Editing a nanobody against a bacterial DUF6883 domain-containing protein

Target sequence: MKLPNAEQLVVGREKIEDYLLNPTHRYGASKAHCFGQFGFRAEHWELLAQSLREHGQLHEVTKVKQSVFGPRYEVDGTLPAPDGRTPRVRTVWQHDRGQQLAPRLVTAYPLEEVEP

Starting nanobody, numbered sequentially rather than by an antibody scheme: QVQLVESGGGPVEAGGSLRLSCAASGRAFDRLIMAWFRQAPGKEREFLSVLYASDGYISIADSVKGRFTMSRDPAKITVYLQMNGLKPEDTAVYYCAAWDEYYDGDSDYGEDSGDWGQGTQVTVSS

Co-folded model of the target and the binder:
Amino acid sequence: MKLPNAEQLVVGREKIEDYLLNPTHRYGASKAHCFGQFGFRAEHWELLAQSLREHGQLHEVTKVKQSVFGPRYEVDGTLPAPDGRTPRVRTVWQHDRGQQLAPRLVTAYPLEEVEP
Amino acid sequence: QVQLVESGGGPVEAGGSLRLSCAASGRAFDRLIMAWFRQAPGKEREFLSVLYASDGYISIADSVKGRFTMSRDPAKITVYLQMNGLKPEDTAVYYCAAWDEYYDGDSDYGEDSGDWGQGTQVTVSS
């Protein structure tokens, strides 16, 4: 099973800049350090955003949870990184109960520890 | 924690309109997910609409699309539910709720993880 409407997945600029690549974010700091070690940089936020959209398009859904807004999907698979590595990453997507829109990115994180 | 205060409910004639307000305090608005729900007597709580304050994205449930719209006041931590063409079937307690958009992967946006207002009654007479 693939994400619904995967060609139109939404990854917000603020999700990248303020959370996933923000090393001072209360909940996102460890994720920002990991993505930063793979070469993703906040000043080029579009690269991580596009990589996460392609991750959601390429890989199959591994888990579906219900939320008060609609289904939430987990997608596991490799994410090509700027430093040449391809870590396994989980992306989490929310599909709100409004009808036509594609899922929006909630969060993302590596599934394995980063090697020194 | 977010403190939420709903207002704008009351009696209204069928075909009429109401605008509900939900004022939030206690947390920066730009990281909130805010939503409207309703619950009629003897029924389960029904999702109506959600706004992601971080980027202004809004989603409206199909059951009220075309009649209800959600909006925000950018100068205040306030969201609105504009309800037009009201029917007796819209009679319910209307709830505002909020979640923090910046959570780790264990949060599921369940009812228990949100902050809820006390509700405002809307009564539509025929």

Every structure and every effect on binding here is a computational prediction, not a measurement.

1. Is changing the binder's serine 113 to tyrosine enhancing, neutral or detrimental? Result: Detrimental, by prediction. Ser113, in the CDR3 loop, has no stable contact with the target, so lost contacts cannot explain why the variant has no reliable placement. The starting design remains the baseline.

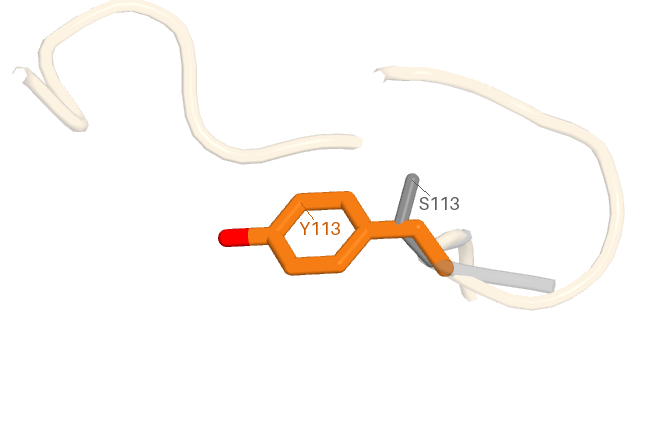
Serine 113 to tyrosine on the earlier pose, with the old side chain gray, the new one orange and no target residue (otherwise blue) near enough to draw. Each close-up shows one of several predicted models, with close polar atoms joined by dashes; the description keeps to bonds found in a majority of the models.

2. Would alanine 28 to threonine, glutamate 101 to tyrosine and tyrosine 103 to aspartate leave binding unaffected? Result: No, predicted binding drops. In the baseline's CDR3, Glu101 forms a salt bridge with target Lys15 and Tyr103 rests against target Arg72, while Ala28 in CDR1 has no lasting partner. The variant's pose is too uncertain to assign blame.

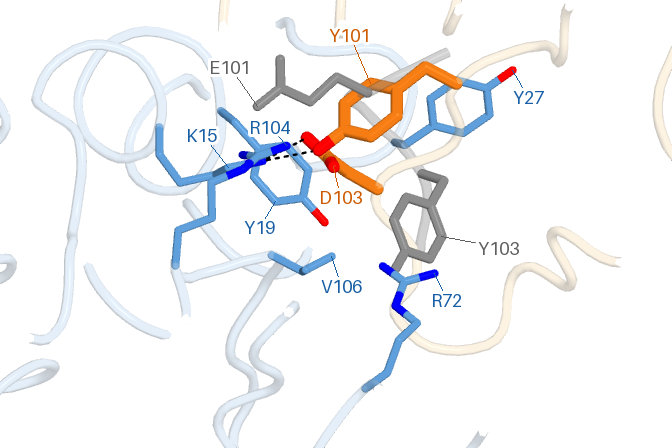
Tyrosine 103 to aspartate and glutamate 101 to tyrosine, with target Lys15, Tyr19, Tyr27 and Arg72.

3. Would the nanobody bind better or worse after tyrosine 102 to glutamate? Result: Neither, predicted binding is similar. This CDR3 tyrosine only grazes target His25 and Tyr27, and the glutamate only grazes target Arg72 and Val106. New packing elsewhere may be offset by binder Asp106 approaching the like-charged target Glu74. The baseline stands.

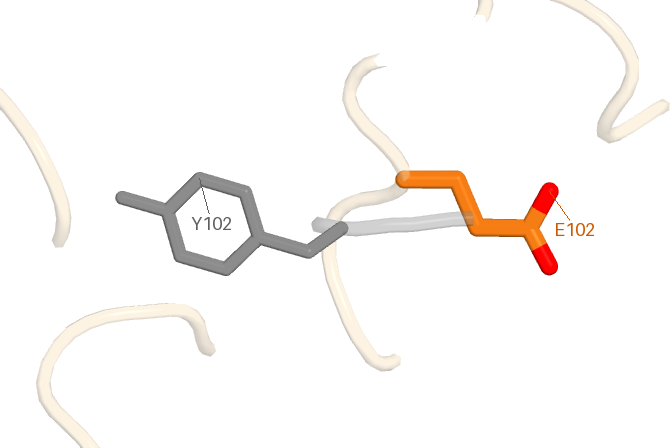
Tyrosine 102 to glutamate on the new pose, with no target residue near enough to draw.

4. What happens to binding with tyrosine 102 to aspartate? Result: Predicted binding increases. Asp102 replaces the tyrosine's glancing contacts with a salt bridge to target Arg72, and binder Tyr103 settles against target Tyr19 and His25. Glutamate offers the same charge without the gain, so the shorter side chain probably positions it better. This becomes the baseline.

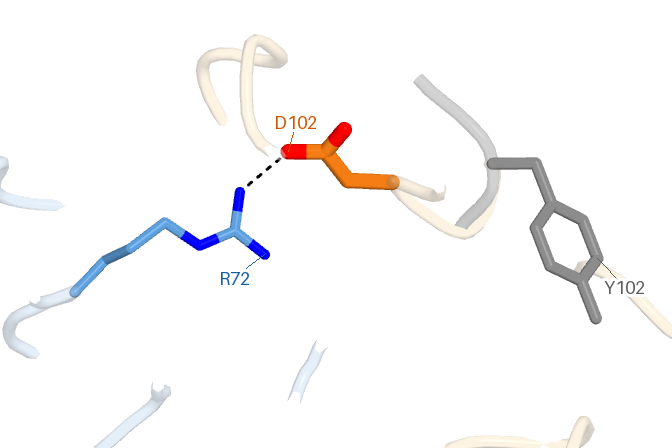
Tyrosine 102 to aspartate on the new pose, with target Arg72.

5. Are tyrosine 52 to glutamate, tyrosine 103 to aspartate and glycine 105 to aspartate together enhancing, neutral or detrimental? Result: Strongly detrimental, as modelled. In the baseline, Tyr52 in CDR2 hydrogen-bonds to target Asp96, Tyr103 lies against target Tyr19, His25 and Tyr27, and Gly105 in CDR3 skims the surface. Losing aromatic packing may hurt in this setting, but the variant cannot be placed reliably.

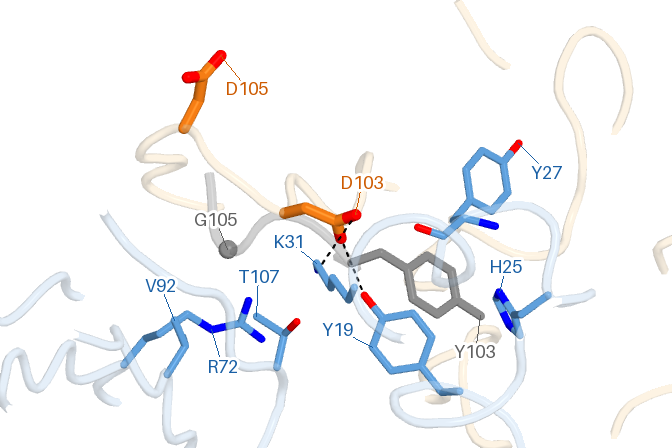
Tyrosine 103 to aspartate and glycine 105 to aspartate, with target Tyr19, His25, Tyr27, Lys31 and Arg72.

6. Is binding unaffected by tyrosine 52 to glutamate, tryptophan 99 to phenylalanine and tyrosine 103 to aspartate? Result: No, it is expected to drop. The same tyrosines go, and the CDR3 ring that meets target Val68 and Phe69 shrinks. No dependable pose emerges to show which contacts survive.

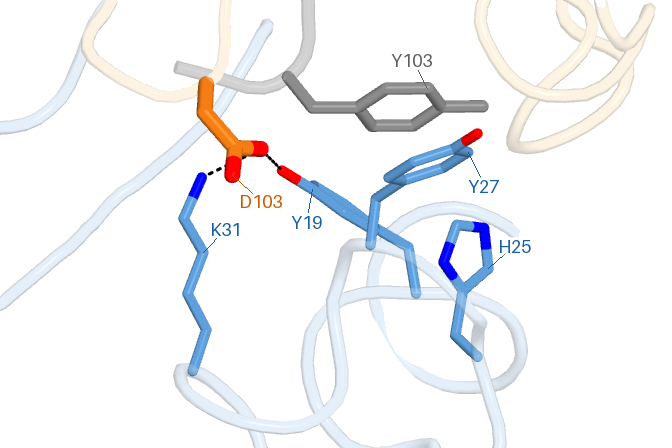
Tyrosine 103 to aspartate, with target Tyr19, His25, Tyr27 and Lys31.

7. Is binding better or worse after serine 54 to threonine, glutamate 101 to aspartate and tyrosine 103 to leucine? Result: Neither, it is predicted to be similar. Leu103 still presses against target Tyr19 and Tyr27, suggesting that a ring is not essential. Asp101 loses the salt bridge to target Lys15, but binder Asp55 picks one up. Thr54 in CDR2 makes only faint contact, and binder Asp102 releases target Arg72. The baseline stands.

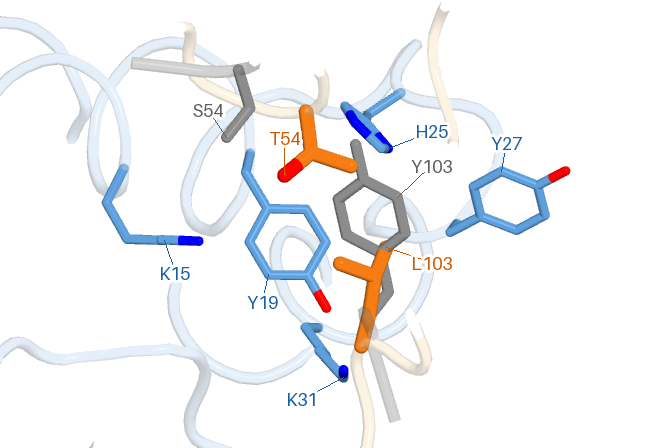
Tyrosine 103 to leucine and serine 54 to threonine, with target Lys15, Tyr19, His25 and Tyr27.

8. What happens with serine 54 to arginine, aspartate 55 to glutamate and glycine 105 to valine? Result: Computed binding decreases. Glu55 keeps the salt bridge to target Arg104 and adds target Lys15, Val105 leans on target Thr107, and Arg54 hardly engages. However, binder Asp102 loses target Arg72 and binder Tyr103 loses target Tyr19, which may outweigh the gains.

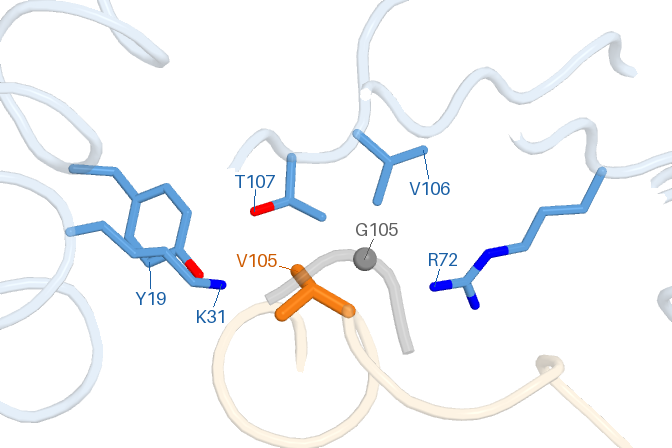
Glycine 105 to valine on the new pose, with target Tyr19, Arg72 and Thr107.

9. Are aspartate 55 to glycine, serine 59 to glycine and aspartate 102 to serine enhancing, neutral or detrimental? Result: Strongly detrimental to predicted affinity. The edits remove the acids that pair with target Arg104 and Arg72, plus a CDR2 side chain touching target Asp96 and Arg97. Glycines may also loosen the loop, though the variant's placement is unresolved.

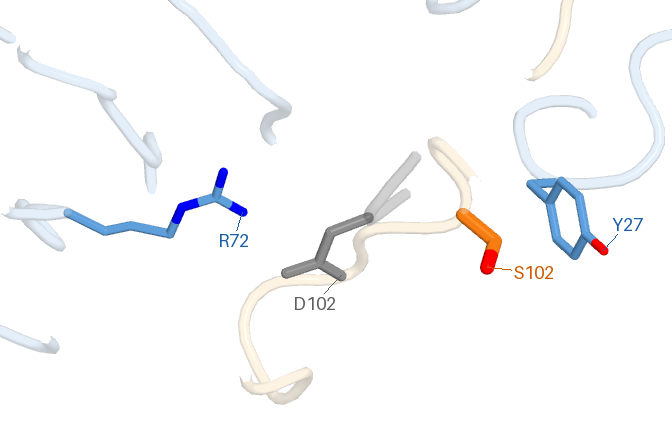
Aspartate 102 to serine, with target Tyr27 and Arg72.

10. Would tryptophan 99 to phenylalanine and glycine 105 to aspartate leave binding unchanged? Result: No, predicted binding rises. Phe99 preserves the hydrophobic contact with target Val68 and Phe69. Where glycine offers little, Asp105 forms a salt bridge with target Lys31 and rests on target Tyr109. That chemistry looks favorable, although neither edit is tested alone. Both join the baseline.

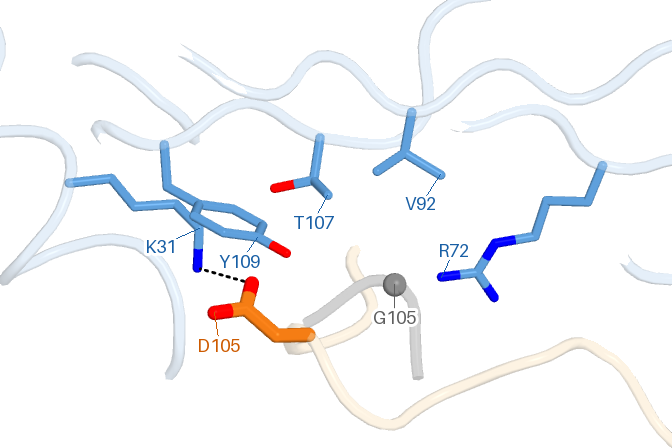
Glycine 105 to aspartate, with target Lys31, Arg72 and Tyr109.

11. Would binding be better or worse after alanine 28 to aspartate, tyrosine 52 to glutamate and tyrosine 103 to aspartate? Result: Much worse, by prediction. Baseline Tyr52 sits against target Asp96 and Arg104, the backbone of Tyr103 hydrogen-bonds to target Tyr19, and Ala28 has no steady partner. The edits may disrupt this arrangement, but no trustworthy pose shows how.

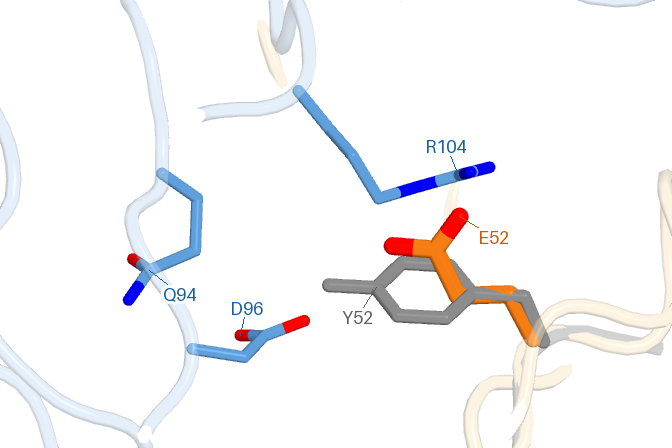
Tyrosine 52 to glutamate on the earlier pose, with target Gln94, Asp96 and Arg104.

12. What do tyrosine 52 to glutamate, tyrosine 103 to aspartate and serine 107 to glutamine do to binding? Result: Modelled binding decreases sharply. Both tyrosines are again lost. Ser107 in CDR3 bonds to target Arg72 through its backbone, which glutamine could in principle also do. With the pose uncertain, the cause stays open.

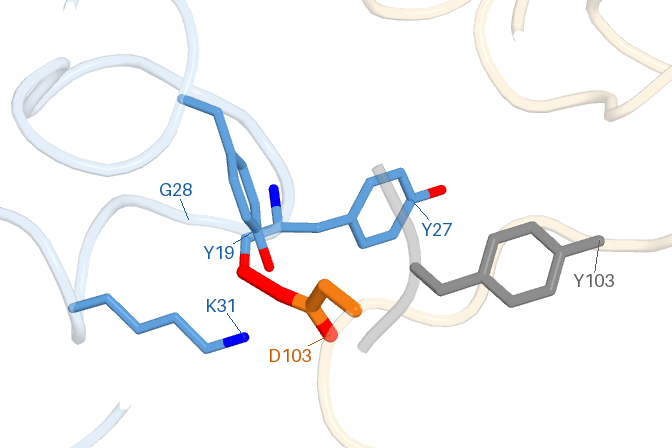
Tyrosine 103 to aspartate, with target Tyr19, Tyr27, Gly28 and Lys31.

13. Are isoleucine 33 to threonine, tyrosine 52 to glutamate and tyrosine 103 to aspartate enhancing, neutral or detrimental? Result: Strongly enhancing, as computed. Thr33 in CDR1 gives up isoleucine's contact with target Phe69, and the binder shifts. Glu52 now forms a salt bridge with target Arg104, while Asp103 pairs with target Lys31 and hydrogen-bonds to target Ser30. Binder Asp30 and Arg31 reach target Arg26 and Tyr27. The same acids fare badly in trials 11 and 12, so the smaller residue at 33 may permit a pose that suits them, though it is never tested alone. All three enter the baseline.

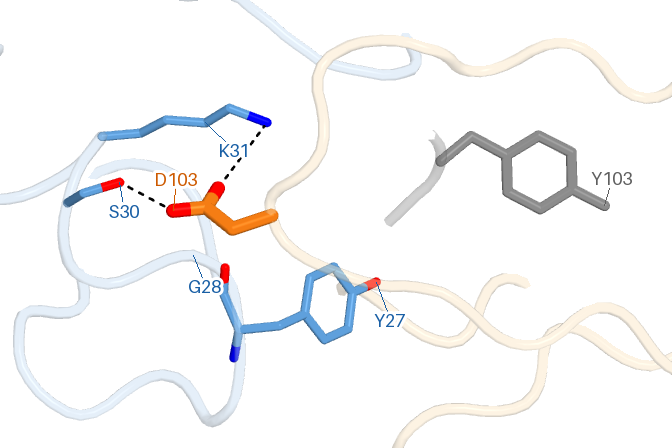
Tyrosine 103 to aspartate on the new pose, with target Tyr27, Gly28, Ser30 and Lys31.

14. Would serine 54 to tyrosine and aspartate 103 to asparagine leave binding unaffected? Result: No, predicted binding falls steeply. Neutral Asn103 loses the salt bridge to target Lys31 and holds no stable contact. Bulky Tyr54 lies against target Tyr19, His25 and Tyr27 but lacks serine's hydrogen bond to target Lys15, and binder Asp30 and Ala53 lose bonds to target Arg26. Either edit could be responsible.

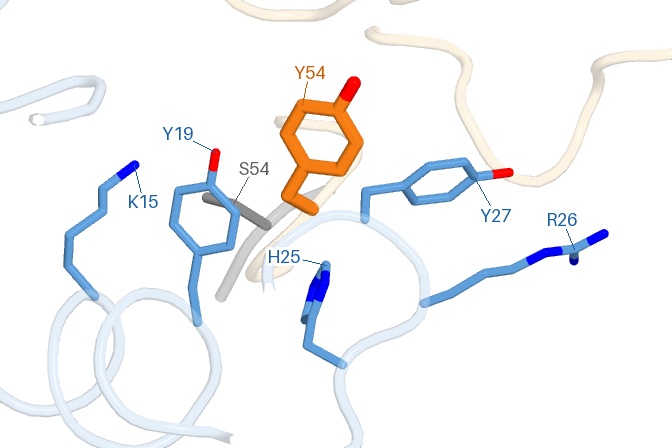
Serine 54 to tyrosine, with target Lys15, Tyr19, His25, Arg26 and Tyr27.

15. Is binding better or worse after tyrosine 57 to glutamate, serine 107 to glutamine and serine 113 to aspartate? Result: Better, by prediction. Glu57 in CDR2 trades packing against target Arg104 for a salt bridge with target Lys15. Gln107 loses the backbone bond to target Arg72 and just brushes target Lys65, which now pairs with binder Asp108. Asp113 finds no steady partner. The new charge pairs plausibly help, but no edit is isolated. All three are kept.

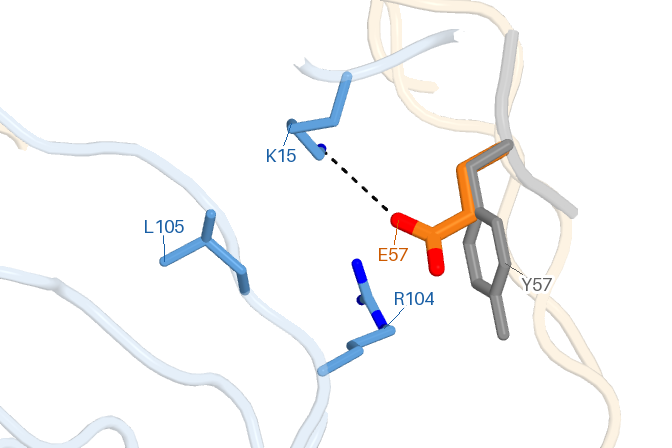
Tyrosine 57 to glutamate, with target Lys15, Arg104 and Leu105.

The best design combines the edits of trials 4, 10, 13 and 15. Its interface is confidently modelled, and it is predicted to bind far better than the start.

Final sequence: QVQLVESGGGPVEAGGSLRLSCAASGRAFDRLTMAWFRQAPGKEREFLSVLEASDGEISIADSVKGRFTMSRDPAKITVYLQMNGLKPEDTAVYYCAAFDEDDDDDQDYGEDDGDWGQGTQVTVSS

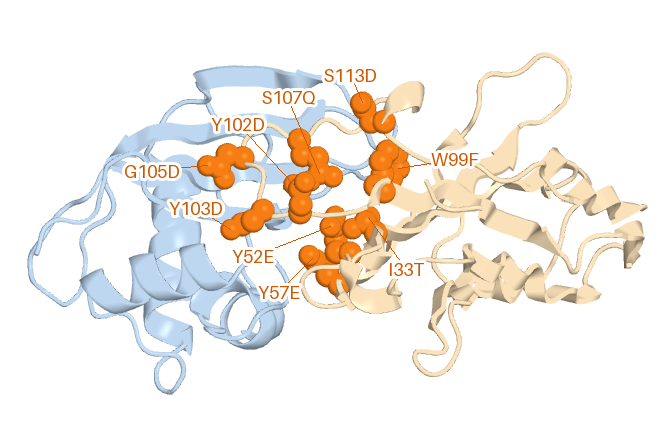
The final complex, with the target pale blue, the binder pale orange and side chains that differ from the start as orange spheres.

The predictions favor a binder that surrounds target Val68 and Phe69 with hydrophobic side chains, here Phe37, Phe47, Val50, Phe99, Tyr109 and Trp116. They also favor acids facing the target's basic residues: binder Asp30 with target Arg26, Glu52 with Arg104, Asp55 and Glu57 with Lys15, Asp103 with Lys31, and Asp108 with Lys65. The binder's small Ala53 and Ser54 offer backbone hydrogen bonds to the target loop from His25 to Tyr27.

The predictions disfavor combinations that remove paired acids or put a bulky residue at binder position 54. They also argue against adding charge without regard to pose, since Glu52 and Asp103 are favored here only in designs that also carry Thr33.